User: The target is a TetR/AcrR family transcriptional regulator C-terminal domain-containing protein from Bradyrhizobium.

Target sequence: MFRKYRFRDRLEALIRRHLEVFVSDTDLCRLFIAEVRGASDYEGSAIREMNRRYTSVLIRIVKDAVKTGEVRPDVNPKLLRDVLFGAIEHLAWRYVNGRGQLRVAQTARELAAMLAIGICVDG

Starting nanobody, numbered sequentially along the chain: QVQLQESGGGTVQPGGSLKLSCSAAPERIDSIDGMGWFRQAPGQEREFVAGIEFLFGSTYYADSVKGRFTISRDNAMNAVYLQMNSVKAEDTAVYYCAAKDIVLSTFREEEFDYWGQGTQVTVSS

Modelled complex:
């Protein structure tokens, strides 16, 4: 029985939404990056709450995918989140500083694919 | 499994106001990543009205309702509302609540897994 959305679709959507928000609100992007790096003055603020919600969604996506057999049960969702934050921060930084365009849809699709199927043929 | 129930439909005069509600049961709404309202007038295709995605709280509106309708979510997470102000005759339709378990800023009909039965809104003099 097929579910409408598989793990890769849900991961791509999450990454795309993250990038969309950073592109549309560069001040929020800077605050988010500062909070992730531990340099933010926002101790329990809206940015920390957004991080919690994001993490909760990612954990749910992974947990559902483990239940369906799409994802191995030994995947560490907090490490996956840290990889995503690092990648998205790096990709968005050039855009935030006024340089170039960020191809949101394509970037989200490619990053989700890379994470979902890995980069090693033998796994 | 998510079951959606609309309420608040009825008859309203042009220029009036009406508030639609949508509640999710039996599961908690936190397994849902977005909700929206669609409507269908007789002989017409179902069309998007308003949507809200739950991760960042962003709201989206069809051009025909911008400035008149407001979608909102109860922080207790059991209800989503559509406040309809300055209603017009063309707002007459069956209004459907819908929910999806994917985080998207688009609100296309095919993204939604769960649908309510619909509630009639009639704008008449």
């Amino acid at each position: 029985m097929f579910r409408k959305y598989r793990f890769r679709d849900r991961l791509e959507a999450l990454i795309r939404r993250h990038l969309e928000v950073f592109v549309s609100d560069t001040d929020l992007c800077r605050l988010f990056i500062a909070e992730v790096r531990g340099a933010s003055d926002y101790e329990g603020s809206a940015i920390r709450e957004m991080n919690r919600r994001y993490t909760s969604v990612l954990i749910r996506i992974v947990k559902d995918a483990v239940k369906t057999g799409e994802v191995r049960p030994d995947v560490n969702p907090k490490l996956l989140r840290d990889v995503l934050f690092g990648a998205i921060e790096h990709l968005a930084w050039r855009y935030v500083n006024g340089r170039g365009q960020l191809r949101v849809a394509q970037t989200a699709r490619e990053l989700a694919a890379m994470l979902a199927i890995g980069i090693c043929v033998d796994g | 499994q998510v079951q959606l129930q609309e309420s608040g439909g009825g008859t309203v005069q042009p220029g009036g106001s009406l508030k639609l509600s949508c509640s999710a049961a039996p599961e908690r709404i936190d397994s849902i990543d977005g909700m929206g309202w669609f409507r269908q007038a007789p002989g017409q295709e179902r069309e998007f009205v308003a949507g809200i995605e739950f991760l960042f709280g962003s709201t989206y509106y069809a051009d025909s309702v911008k400035g008149r309708f407001t979608i909102s979510r109860d922080n207790a997470m059991n209800a989503v509302y559509l406040q309809m102000n300055s209603v017009k005759a063309e707002d007459t339709a069956v209004y459907y609540c819908a929910a999806k378990d994917i985080v998207l800023s688009t609100f296309r009909e095919e993204e939604f897994d769960y649908w309510g039965q619909g509630t009639q809104v009639t704008v008449s003099s």

Advisor: Every structure and binding outcome here comes from prediction rather than measurement.

User: What does L55Q do in the binder's CDR2?

Advisor: Leu55 rests against the target's Arg53 and Tyr54, and its backbone hydrogen-bonds to Arg53. With glutamine there, the predicted effect is strongly negative. The mutant cannot be placed on the target with confidence, so its contacts are unknown. A polar amide is probably a poor substitute for leucine against a tyrosine ring and the hydrocarbon stem of an arginine.

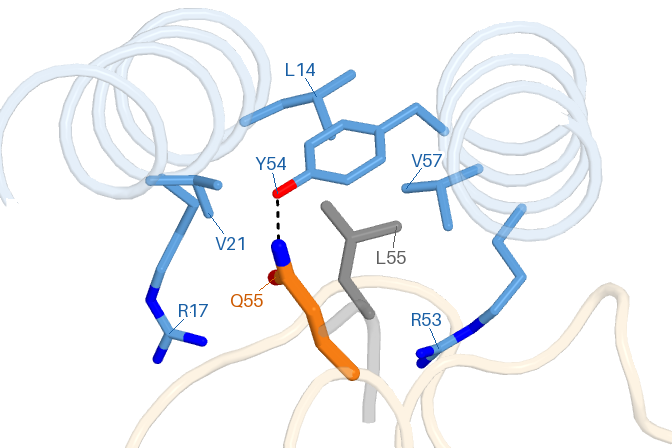
L55Q is shown with the old side chain in gray, the new one in orange, and target residues, including Arg53 and Tyr54, in blue. In every panel, a dashed line is a polar contact in that particular model; the description keeps to bonds found in a majority of the models.

User: What about E110L in CDR3?

Advisor: Glu110 makes a backbone hydrogen bond to the target's Lys4. The replacement is predicted to destabilize the complex severely, and no reliable binding arrangement emerges. Leucine has the same backbone groups, so that bond alone does not explain the result. The negative charge may matter near the target's basic N-terminal stretch, or glutamate may help shape the loop.

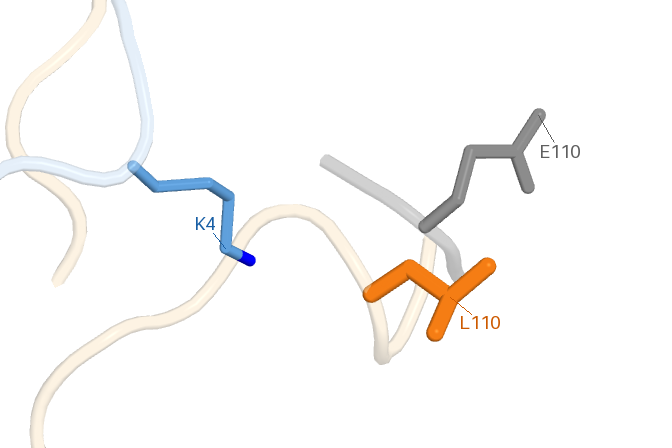
E110L is shown beside the target's Lys4.

User: How does L55P fare?

Advisor: This again removes the leucine lying against the target's Arg53 and Tyr54. The mutant is far inferior by the score, and its position on the target is uncertain. Proline restricts the backbone and lacks both an amide hydrogen and leucine's reach, so it could distort CDR2 while giving up packing.

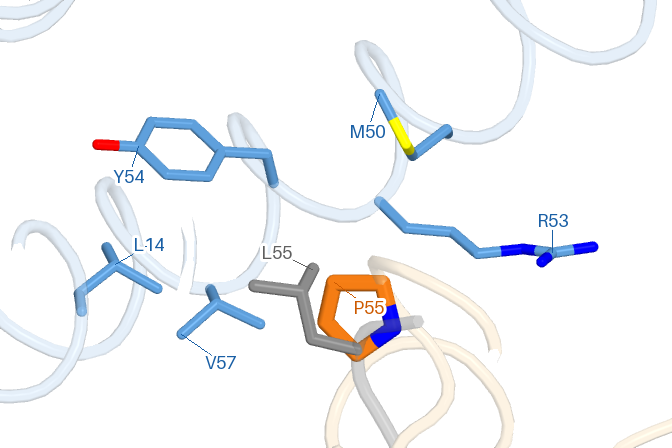
L55P is shown with the target's Leu14, Met50, Arg53, Tyr54 and Val57.

User: And S58D, in the same loop?

Advisor: Ser58 hydrogen-bonds to the target's Arg17. The predicted effect of aspartate is sharply negative, leaving no trustworthy model of the contacts. An acid near arginine looks attractive, but Arg17 already forms a salt bridge with the binder's Glu53. A second carboxylate might repel the first or be costly to bury. The starting design remains the parent sequence.

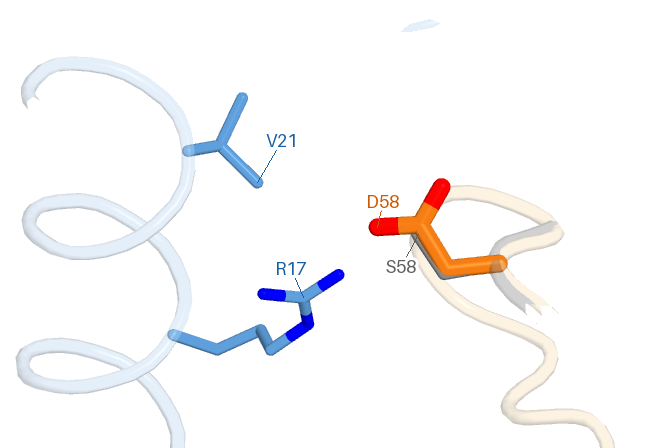
S58D is laid onto the earlier design's pose, near the target's Arg17 and Val21.

User: What happens with S31Y and D101L together?

Advisor: Ser31 in CDR1 only grazes the target's Arg60, while Asp101 in CDR3 makes a backbone hydrogen bond to the target's Arg10. The modelled interface deteriorates greatly.

Tyr31 lies against the target's Val57 and Arg60 and hydrogen-bonds to the latter, whereas Leu101 just brushes Arg10 and Val57. The binder shifts, gaining a backbone bond from its Ile32 to the target's Arg53. However, its Leu55 loses the bond to Arg53, and its Ser58 and Tyr60 lose theirs to Arg17. The new contacts seem not to repay this disruption of CDR2, though neither replacement can be blamed alone.

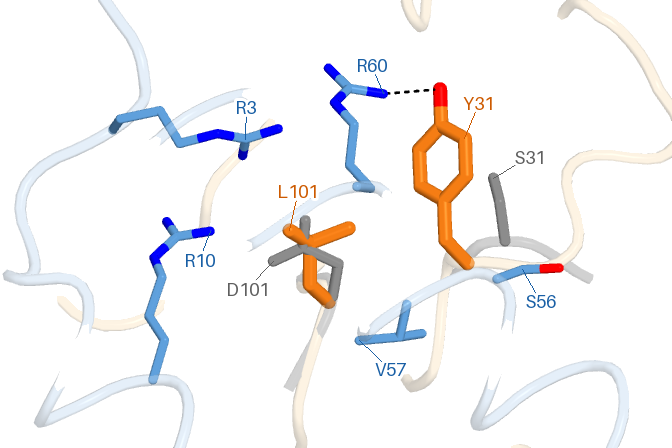
S31Y and D101L are shown near the target's Arg10, Val57 and Arg60, with the old binder laid onto the new pose.

User: What does D101N do by itself?

Advisor: The parent sequence still has Asp101, bonded through its backbone to the target's Arg10. Asparagine is predicted to stabilize the complex. It keeps the backbone bond and adds a side-chain hydrogen bond to the same arginine. The amide is close to aspartate in size, so it plausibly supplies that bond with little disturbance to the loop. D101N enters the parent sequence.

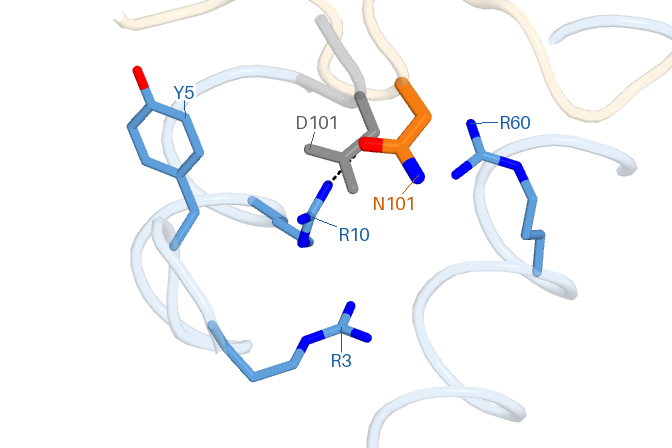
D101N is shown with the target's Arg3, Tyr5, Arg10 and Arg60.

User: What about pairing I29W with S31D in CDR1?

Advisor: Ile29 has no consistent contact with the target, and Ser31 is only marginally in touch with the target's Arg60. The modelled interface improves, and both replacements are carried forward.

Trp29 also finds no lasting partner, but Asp31 sits against the target's Phe2 and makes a backbone hydrogen bond to Arg60. The binder's Val2, Asn101 and Asp113 now gather around Phe2 too, although Asn101 loses its side-chain bond to Arg10. Enclosing that aromatic ring may explain the gain. Trp29 could contribute by reshaping CDR1, so the credit belongs to the pair.

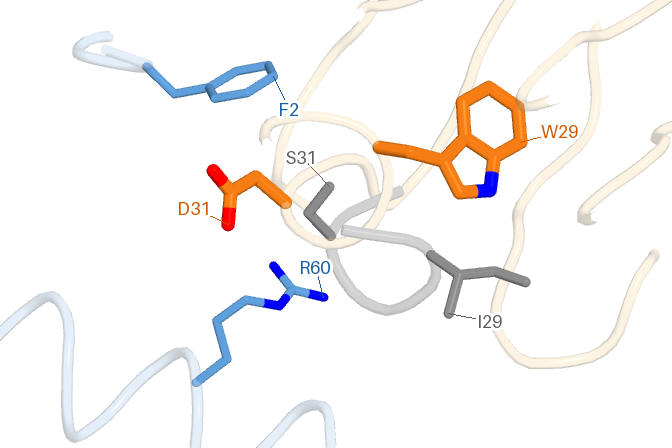
I29W and S31D are shown with the target's Phe2 and Arg60.

User: How does K100R in CDR3 compare?

Advisor: Lys100 makes only glancing contact with the target's Phe2. The arginine mutant is superior by the score and becomes the parent sequence. Arg100 touches Phe2 just as lightly, but the binder's Glu111 recovers a backbone hydrogen bond to the target's Tyr5 that the starting design also has. Arginine keeps the positive charge while offering more hydrogen-bond donors, so it may support the shape of CDR3. Its direct contact does not explain the gain.

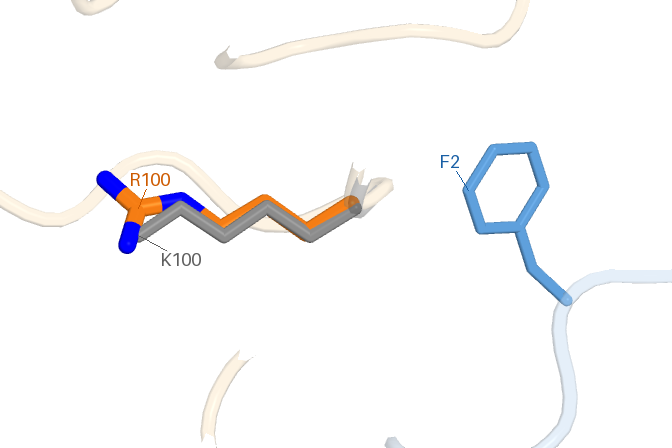
K100R is shown beside the target's Phe2.

User: What if that position takes histidine, R100H?

Advisor: Arg100 only skims the target's Phe2. Replacing it is predicted to destabilize the complex greatly, and the mutant has no dependable placement. Histidine is shorter and mostly uncharged at neutral pH, so it may be unable to fill a structural role that needs a long, basic side chain.

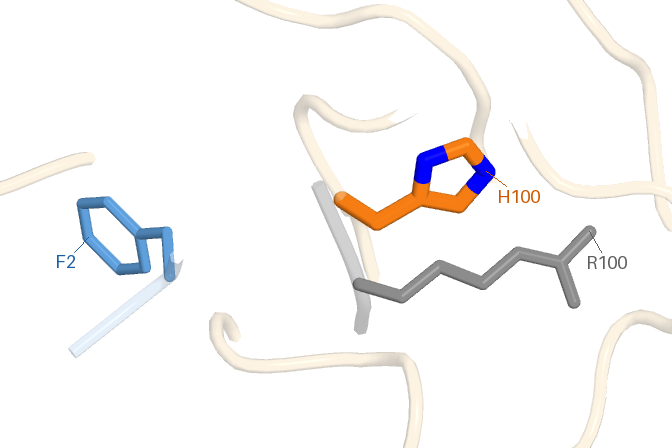
R100H is shown next to the target's Phe2.

User: And R100S?

Advisor: The same arginine goes, along with its faint contact with Phe2. The predicted effect is again strongly negative. Ser100 has no stable target partner, and contacts change along CDR3. The binder's Val103 gains packing against the target's Ala13 and Leu14, but Ser105 loses its packing against Arg17, Tyr114 its packing against Met1, and Asp113 its bond to the Lys4 backbone. This fits the idea that Arg100 organizes the loop, and the parent sequence keeps it.

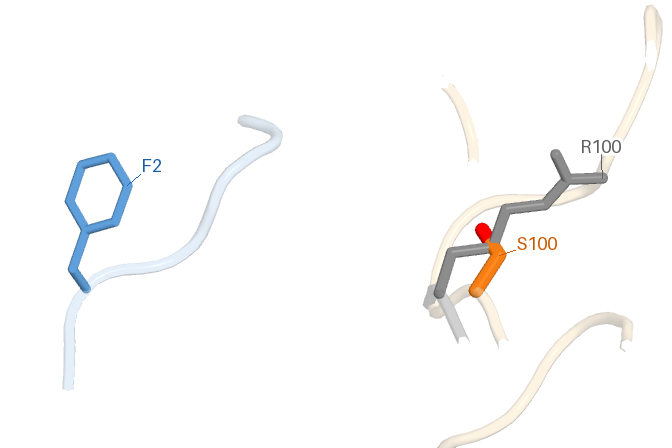
R100S is shown with the target's Phe2.

User: Back in CDR2, what does L55W do?

Advisor: Leu55 still packs against the target's Arg53 and Tyr54, with a backbone bond to Arg53. The tryptophan mutant is inferior by the score.

Its large ring also reaches the target's Leu14, Arg17, His18, Val21 and Met50, and hydrogen-bonds to the Met50 backbone. Yet the bond to Arg53 is gone, the binder's Phe56 loses contact with His18, and its Arg73 comes close to the like-charged Arg53. Tryptophan probably crowds its neighbor despite touching more of the target. Together with glutamine and proline, this suggests a site suited to a flexible hydrophobic side chain of moderate size.

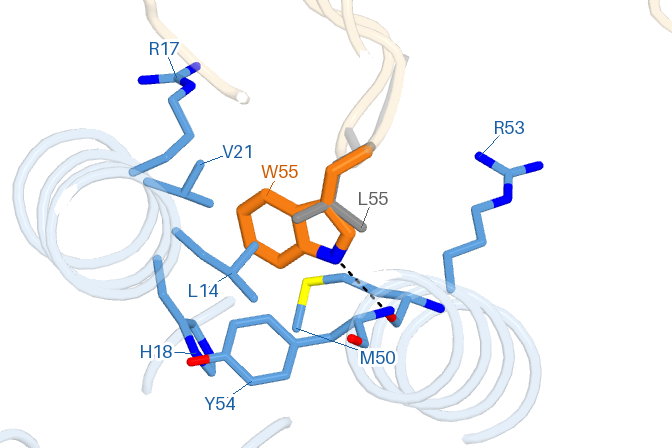
L55W is shown among the target's Leu14, Arg17, His18, Val21, Met50, Arg53 and Tyr54.

User: What comes of S105T in CDR3?

Advisor: Ser105 lies against the target's Arg17 and hydrogen-bonds to its Glu20. The predicted effect is essentially neutral, and the parent sequence keeps serine. Thr105 preserves the packing but not the Glu20 bond. The binder's Phe56 also loses contact with His18, and its Tyr60 no longer bonds to Arg17. These contacts may be dispensable here, or the added methyl group may compensate in a way the contacts do not reveal.

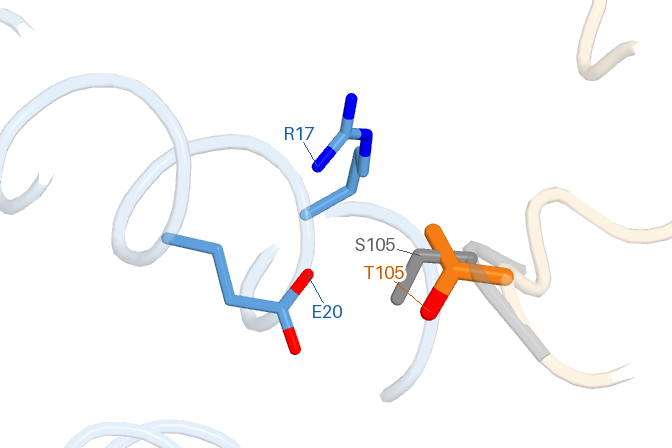
S105T is shown with the target's Arg17 and Glu20.

User: How about F54L with I102L?

Advisor: Phe54 in CDR2 scarcely meets the target's Arg53, while Ile102 in CDR3 nestles among the target's Tyr5, Asp9, Arg10 and Ala13. With this pair, the modelled interface deteriorates badly.

Leu54 stays marginal, and Leu102 retains only Tyr5 and Arg10. The binder's Asp113 lets go of the target's Lys4, and gains elsewhere, including a salt bridge from Asp31 to the target's Arg60, do not make up the difference. Isoleucine branches closer to the backbone than leucine and may fit this patch better, but a cost from F54L cannot be excluded.

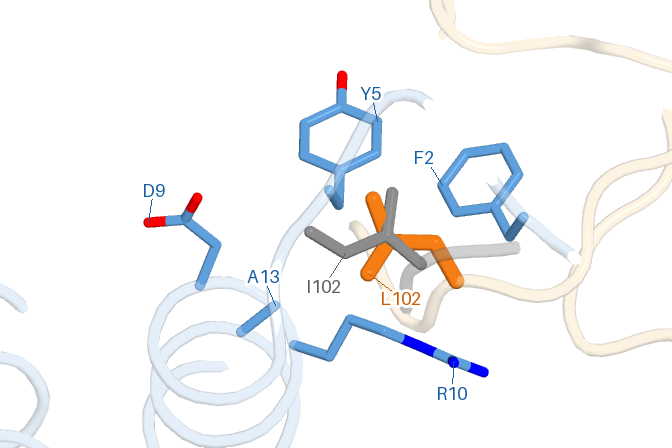
I102L is shown with the target's Phe2, Tyr5, Asp9, Arg10 and Ala13.

User: What do F54N and D113S do together?

Advisor: Phe54 has its slight contact with the target's Arg53. Asp113 in CDR3 rests against the target's Phe2 and Lys4 and hydrogen-bonds to the backbone of Arg3 and Lys4. The combination is predicted to destabilize the complex.

Asn54 still only grazes Arg53. Ser113 keeps the Phe2 and Arg3 contacts but loses Lys4, probably because a short hydroxyl cannot span the backbone as a carboxylate can. Removing the Phe54 ring may also contribute.

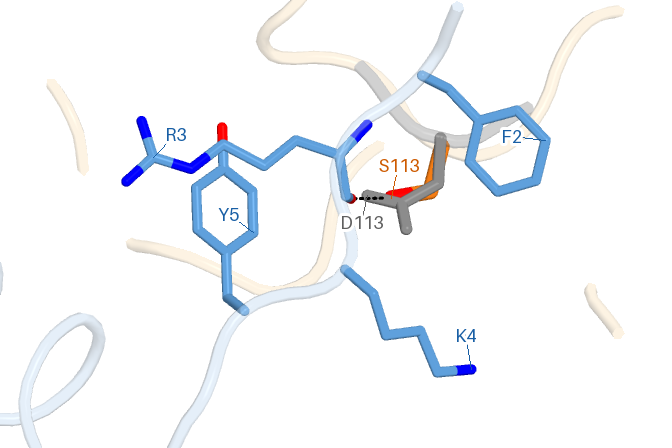
D113S is shown beside the target's Phe2, Arg3, Lys4 and Tyr5.

User: What about I32M with F56I?

Advisor: Ile32 in CDR1 contacts the target's Phe2, and Phe56 in CDR2 spreads across the target's Arg17, His18, Val21 and Met50. By the score, this mutant is far inferior to the parent sequence.

Met32 leaves Phe2 and merely brushes the target's Arg53 and Arg60, while Ile56 holds only Met50. The binder's Asp31 and Asp113 also lose hydrogen bonds to Arg60 and Lys4, respectively. Isoleucine probably cannot cover the surface that a phenyl ring does, but both positions lose packing, so their effects cannot be separated.

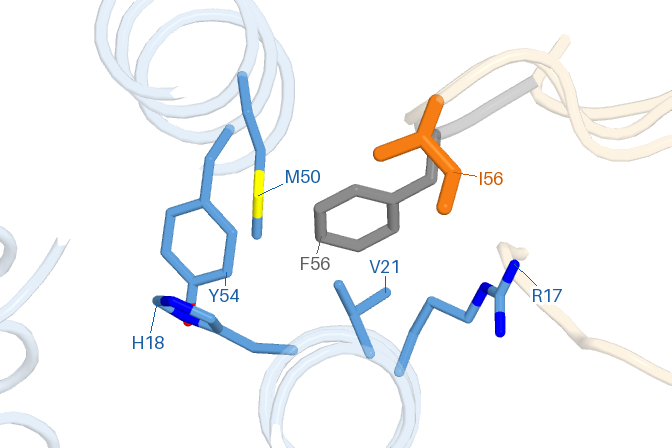
F56I is shown with the target's Arg17, His18, Val21, Met50 and Tyr54.

User: Which design is best overall?

Advisor: It carries I29W, S31D, K100R and D101N. It is far superior to the start by the score, and its interface is predicted with confidence.

Final sequence: QVQLQESGGGTVQPGGSLKLSCSAAPERWDDIDGMGWFRQAPGQEREFVAGIEFLFGSTYYADSVKGRFTISRDNAMNAVYLQMNSVKAEDTAVYYCAARNIVLSTFREEEFDYWGQGTQVTVSS

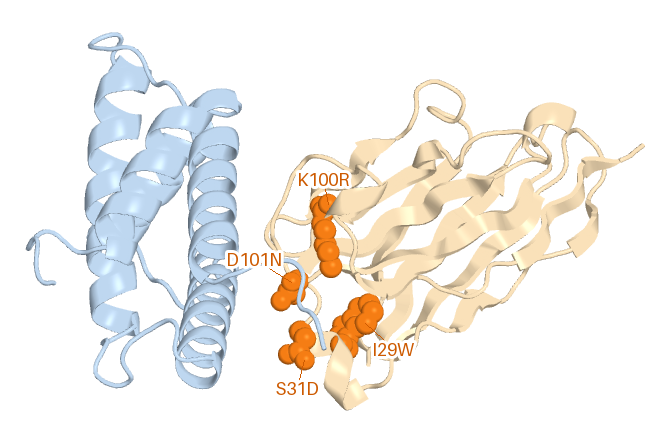
The whole final complex is shown with the target in pale blue, the binder in pale orange, and side chains that differ from the start as orange spheres.

User: What does this target want from a binder?

Advisor: On the target's helices, the predictions favor closely fitted hydrophobic side chains. The clearest case is the binder's Leu55 against Arg53 and Tyr54. Paired replacements also suggest keeping aromatic Phe56 over Arg17, His18, Val21 and Met50, and branched Ile102 beside Arg10 and Ala13. Polar binder residues surround this packing: Glu53, Ser58 and Tyr60 engage the target's Arg17, Asp33 pairs with Arg60, and Asn101 is favored over aspartate beside Arg10.

At the target's N-terminal loop, the predictions favor enclosing Phe2 with the binder's Val2, Asp31, Ile32, Asn101, Asp113 and Tyr114. The Asp113 carboxylate and the backbones of Glu110 and Glu111 add hydrogen bonds along that loop. Binder position 100 does best with long, basic arginine despite little direct contact, while position 105 accepts serine or threonine.

The predictions argue against glutamine, proline or tryptophan at 55, histidine or serine at 100, and leucine at 110. They also disfavor aspartate at 58, even with a target arginine close by.